Engineer: The target is an SgcJ/EcaC family oxidoreductase from Desulfonatronovibrio.

Target sequence: MEEKTKVSDRLKEWCQALKSADPENILACYDVHASLLPTLSSRIRRTRPELREYFEFLVQLEPGCTVQDEHVRIYGDIAINSGSYTFHVSKGGDRAAVPARFTFVYRNTGDNWLIVEHHSSLFPDD

Starting minibinder: NQEKKDEEELKGMTPKERRLKRVRDQIFVLLLMVEGNGGKKMTKSERQLLKQLLKKAKDIKNQ

The two are predicted to dock like this:
Amino acid sequence: MEEKTKVSDRLKEWCQALKSADPENILACYDVHASLLPTLSSRIRRTRPELREYFEFLVQLEPGCTVQDEHVRIYGDIAINSGSYTFHVSKGGDRAAVPARFTFVYRNTGDNWLIVEHHSSLFPDD
Amino acid sequence: NQEKKDEEELKGMTPKERRLKRVRDQIFVLLLMVEGNGGKKMTKSERQLLKQLLKKAKDIKNQ
Repeated sequence: MEEKTKVSDRLKEWCQALKSADPENILACYDVHASLLPTLSSRIRRTRPELREYFEFLVQLEPGCTVQDEHVRIYGDIAINSGSYTFHVSKGGDRAAVPARFTFVYRNTGDNWLIVEHHSSLFPDD
Repeated sequence: NQEKKDEEELKGMTPKERRLKRVRDQIFVLLLMVEGNGGKKMTKSERQLLKQLLKKAKDIKNQ
């Protein structure tokens, strides 16, 4: 119960980190061995330098995230949060919004829940 | 609030315009992500997705 709230807070912090435009704030949410499967890139990022490169670019797009749905489950030192969010970007005065589904997998390292796996896929449309 | 701004923009659109905007937003972001992919070329999967999205936009526009 308290742990579910902590995990949900990690998603809120992740969204705040996106708005900060500082890639180190975003990276701090991720375990050093985390994998990222982005919504609209076929390249899976599996190393810290690959994640840094991705987020260094992403922050140039003024990114944001609005969460519509989430569901937290705890399995010992592993947690899963899945749901839907809308990813927002802006460049050159042009704005775009991409609805997506997510899965975040976290591991508890004793006093913090860090992302070990993040998968984002396009929300199916009509 | 960005969600609220997005909702206000959509209010003035027909269903066709909303579908087209959604597909065009996906194309826009796909191309941005490819551009930022460390200078690497678009993968086969990304080219296939772009082709599908472009066809979808064309089909919607012609309805």

Analyst: All structures and binding outcomes here are computational estimates, and none has been measured.

Engineer: How do the binder substitutions E35->D and L49->G affect the favourability of binding?

Analyst: It is predicted to fall sharply, so the starting design remains the reference. E35 only grazes target K91, and L49 target L40; neither replacement holds a contact. Binder L30 also leaves target L40. Glycine may destabilise helix 3, though its effect isn't isolated.

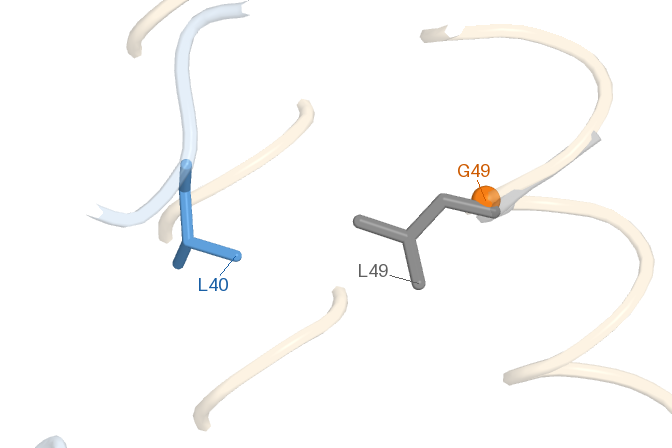
Binder L49->G beside target L40, with the old side chain gray, the new one orange and the target blue. The close-ups each come from a single predicted structure, whose polar contacts are dashed; the text counts only contacts that most of the models share.

Engineer: Suppose R22->L, D25->M, N37->D and E46->Y are introduced. What happens?

Analyst: Predicted binding weakens. The binder shifts, and its D37 hydrogen-bonds to target S41 and S42. But the side chains of L22 and M25 cannot replace the hydrogen bonds to the backbone of target F123 and A97, and Y46 gives up those to target S42. These losses may outweigh the gain.

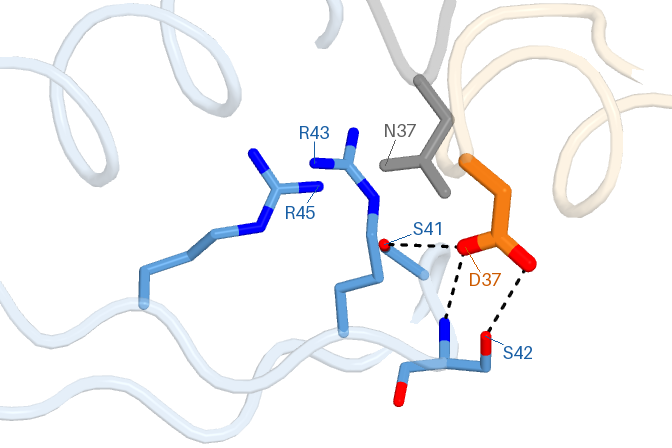
Binder N37->D with target S41, S42, R43 and R45.

Engineer: Estimate whether Q2->N with F28->M improves, impairs or maintains binding.

Analyst: It improves predicted binding, and this design becomes the reference. In helix 1, N2 rests against target R95, which Q2 only brushed. In helix 2, M28 keeps the contacts with target D94 and A96 and adds R95. Flexible methionine may fit this strand better than a rigid ring, but either substitution could be responsible.

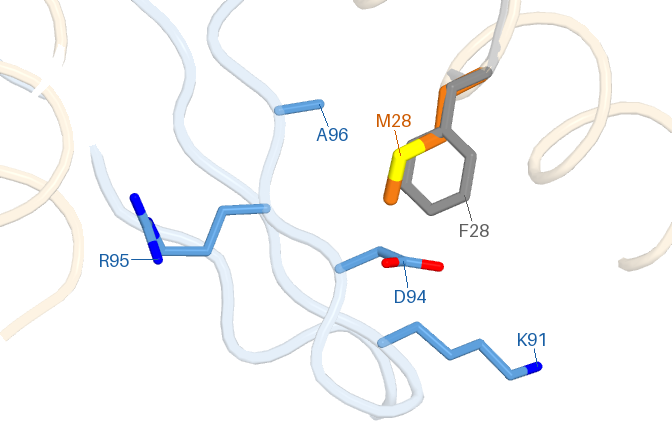
Binder F28->M with target K91, D94, R95 and A96.

Engineer: Are D6->Y and N37->D bad news for binding?

Analyst: No, good news: modelled binding rises, and both carry forward. Y6 trades a salt bridge with target R95 for packing across H88, R95, A96 and A97, a strand surface that plausibly suits a broad ring. Binder D37 forms salt bridges with target R43 and R45, despite nearby E53. The credit can't be divided.

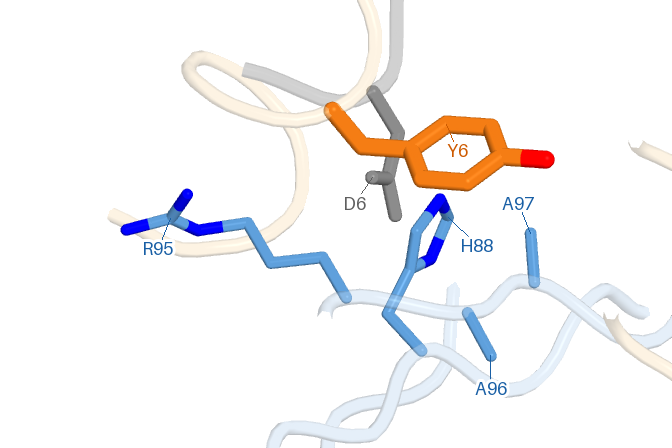
Binder D6->Y with target H88, R95, A96 and A97.

Engineer: How does binding respond to Y6->S, E9->R, D37->S and K40->Y?

Analyst: It becomes far less favourable in the prediction. S6 loses the ring's packing, R9 loses the salt bridge to target R95, and S37 loses those to target R43 and R45. Y40 still lies against target R43 and removes a like-charge pairing, apparently too little compensation.

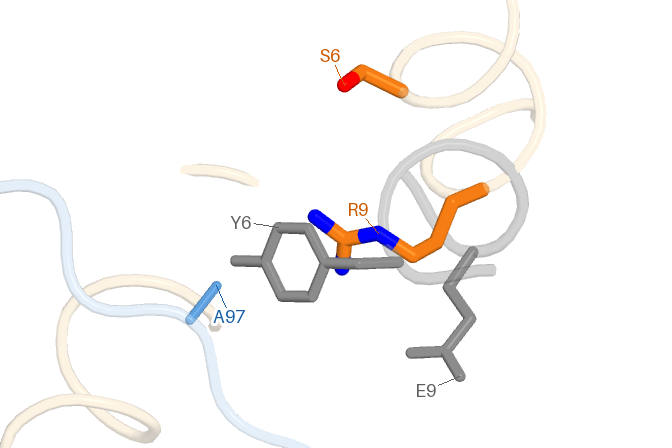
Binder Y6->S and E9->R near target A97, with the old binder laid onto the new pose.

Engineer: What would happen with R22->F, D25->H, M28->I and M33->L?

Analyst: Binding is expected to weaken greatly. In the reference, these helix 2 residues hydrogen-bond to the backbone of target F123 and A97 and lie against D94, A96, Y54 and F57. The new design can't be placed reliably, so contacts can't tell us which change matters.

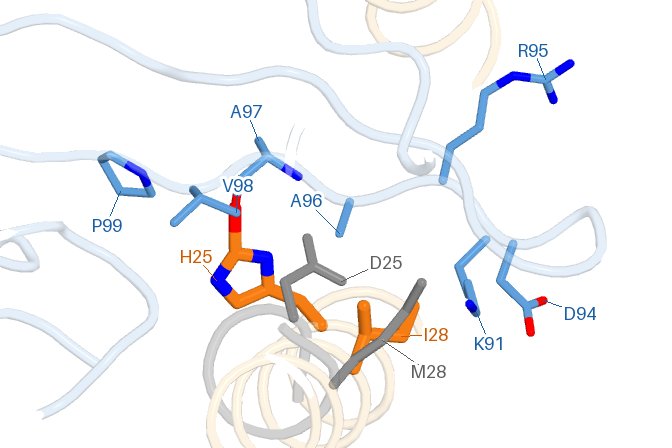
Binder D25->H and M28->I with target K91 and D94 through P99.

Engineer: What is your estimate for R22->K, M28->N, V29->E and D37->Q?

Analyst: They severely impair predicted binding. Again the pose is uncertain. In the reference, V29 sits against target L40 and V98, where burying a charge would probably be costly, but the other substitutions may contribute.

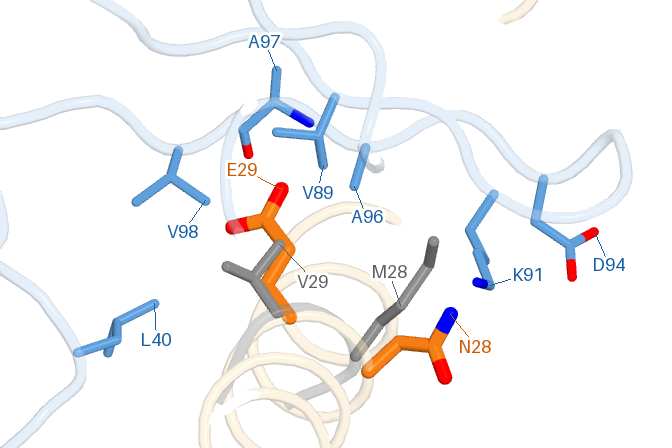
Binder V29->E and M28->N near target L40, D94, A96 and V98, with the variant laid onto the earlier pose.

Engineer: Do E3->K and K21->E spell trouble?

Analyst: Yes, computed binding suffers badly. K3 still touches target T66 and H88 but lacks the hydrogen bond to T66. E21 loses the lysine's bond to the backbone of target R95, as a carboxylate has no hydrogen to donate. Binder Y6 also loses contact with target H88 and R95, suggesting that the whole patch loosens.

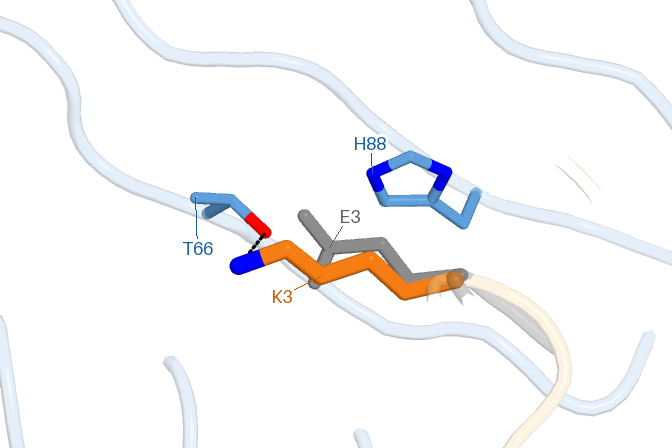
Binder E3->K with target T66 and H88.

Engineer: How is the favourability of binding affected by Y6->Q with K21->E?

Analyst: It drops steeply in the prediction. Of the tyrosine's target partners, Q6 keeps only A97, and E21 again loses the backbone bond to target R95. K21->E is suspect because both designs containing it fare so poorly, but it isn't tested alone.

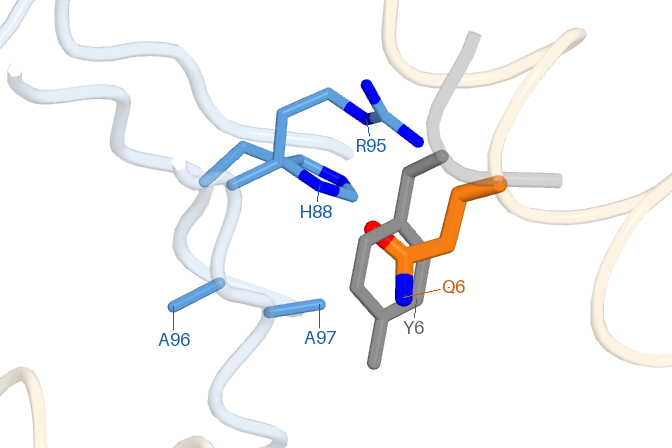
Binder Y6->Q with target H88, R95, A96 and A97.

Engineer: Suppose the binder takes Y6->R, R22->W, D25->Y and L30->V.

Analyst: Its predicted binding is much weaker. R6 and V30 hold no lasting contact, while W22 and Y25 lose the hydrogen bonds to the backbone of target F123 and A97. The binder shifts, perhaps to accommodate the bulky rings, and its E3 lets go of target T66 and H88.

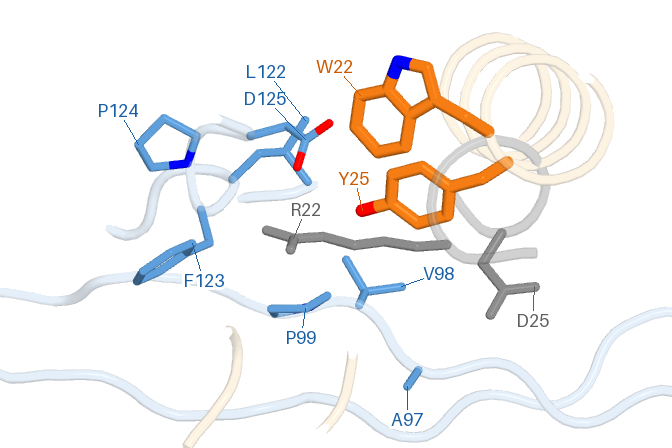
Binder D25->Y and R22->W with target A97 through P99 and L122 through D125.

Engineer: Do L30->V and K40->G improve, impair or maintain binding?

Analyst: They are expected to impair it. V30 still reaches target L40, but G40, in a binder loop, loses the lysine's packing against target R43. Binder R22 also loses its bond to the backbone of target F123. Relief from the like charge of target R43 seems insufficient to compensate.

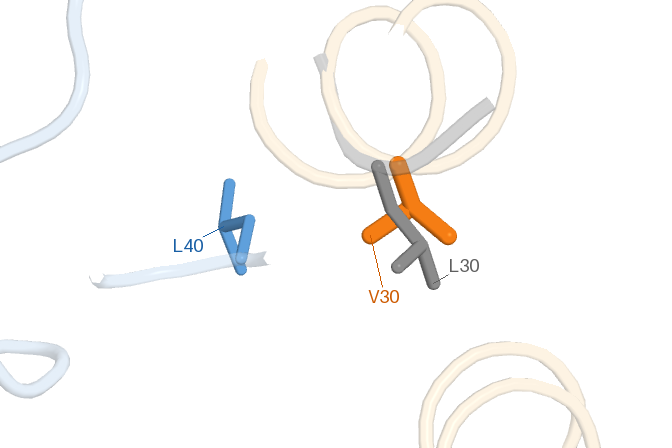
Binder L30->V with target L40.

Engineer: Frankly, is Y6->A with Q26->N bad news?

Analyst: Yes, modelled binding suffers. A6 only skims target H88, where tyrosine covered a broad patch, and N26 no longer sits firmly against target L122. Both side chains are shorter, so lost reach is a plausible cause.

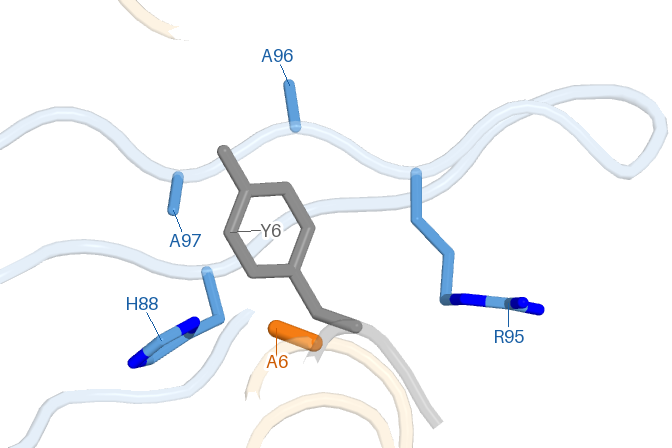
Binder Y6->A with target H88, R95, A96 and A97.

Engineer: How do L30->V, M33->Q, K40->G and L49->R affect the favourability of binding?

Analyst: It is predicted to go up, making this design the reference. The pose shifts, and Q33 leaves target Y54 and F57 to lie against L40 and hydrogen-bond to the backbone of T39. In helix 3, R49 exchanges packing against target L122 for a salt bridge with D125. Binder V30 and G40 hold no stable contacts. Since that pair fares worse without the others, the gain probably comes from Q33, R49 or both.

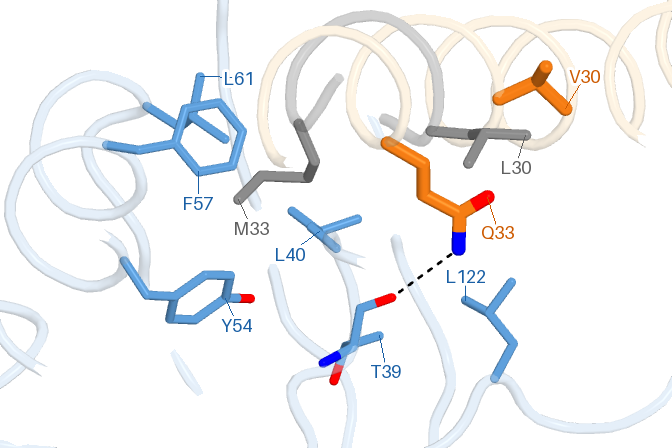
Binder M33->Q and L30->V with target T39, L40, Y54, F57, L61 and L122.

Engineer: Suppose N2->D, E9->R, R22->K and E35->D are introduced. What follows?

Analyst: Computed binding weakens. D2 gains a salt bridge with target R95 but loses hydrogen bonds to E62 and S90. R9 gives up the glutamate's bridge to target R95, and K22 leaves target P99. D35 preserves the contacts with target F57 and K91, so it seems the least likely cause.

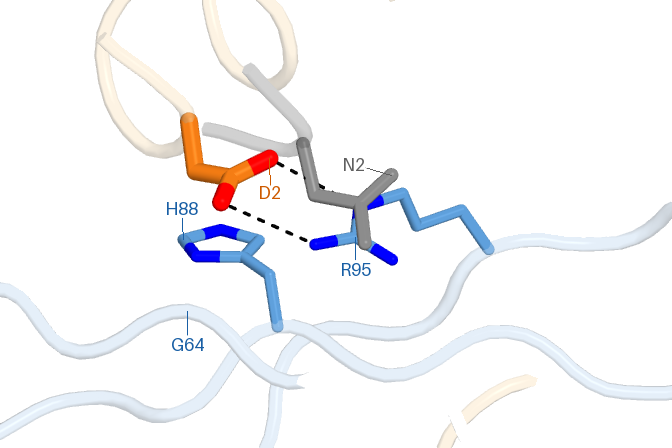
Binder N2->D near target G64, H88 and R95, with the old binder laid onto the new pose.

Engineer: Estimate the effect of T14->S with E35->A.

Analyst: Predicted binding is roughly maintained, and the reference stays. Loop position 14 has no lasting target contact either way. A35 still touches target F57 but loses the salt bridge to K91, suggesting that this bridge contributes little.

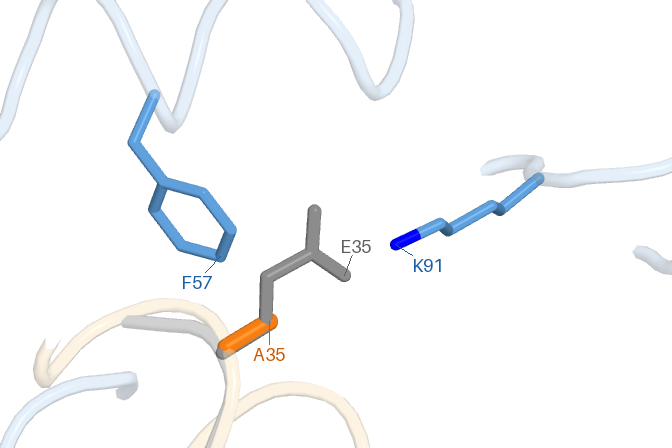
Binder E35->A with target F57 and K91.

Engineer: Are K5->R and D37->N bad news?

Analyst: No, neutral news: expected binding is about the same, and neither is kept. R5, like the lysine, rests against target R95 despite their shared charge. N37 keeps the hydrogen bonds to target S41 and S42, so in this pose the negative charge appears dispensable.

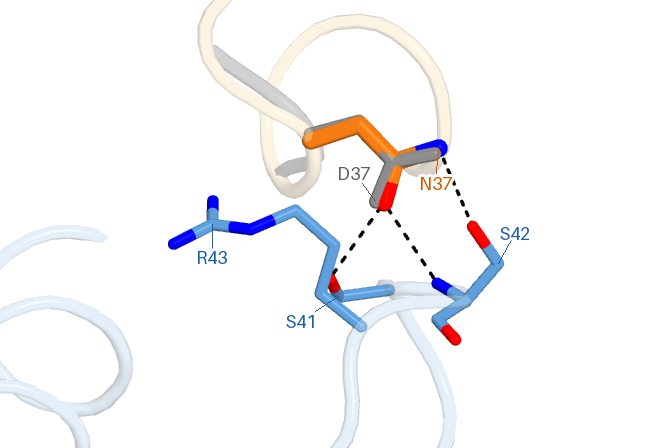
Binder D37->N with target S41, S42 and R43.

Engineer: Which design is best overall?

Analyst: The one carrying Q2->N, D6->Y, F28->M, L30->V, M33->Q, N37->D, K40->G and L49->R. Its predicted binding is far better than the starting design's, and its interface is modelled with confidence.

Final sequence: NNEKKYEEELKGMTPKERRLKRVRDQIMVVLLQVEGDGGGKMTKSERQRLKQLLKKAKDIKNQ

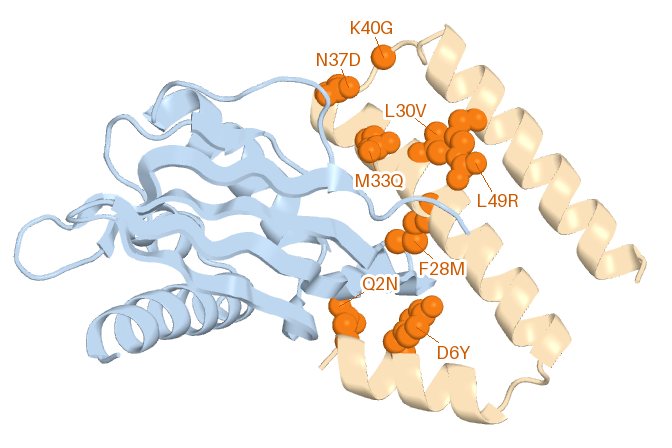
The whole final complex, with the target pale blue, the binder pale orange and side chains that differ from the start as orange spheres.

Engineer: What does this target want from a binder?

Analyst: The predictions favour covering the target's strands around H88 and R95 through A97. On helix 1, that means a broad aromatic at Y6, hydrogen-bonding side chains at N2 and E3, and an acid at E9 facing target R95. On helix 2, K21 and D25 bond to the target's backbone, while R22 and the nonpolar M28, V29 and L32 supply packing.

At the target's loops, they favour polar partners: binder Q33 for the backbone of T39, aspartate or asparagine at binder position 37 for S41 and S42, and binder R49 for D125. Binder position 5 tolerates arginine, and 35 tolerates alanine.

They disfavour designs that replace binder Y6, R22 or D25, reverse the charge at 3, 9 or 21, or put a charge at 29 or glycine at 49. Every design changes several residues together, so these preferences for single positions remain inferences.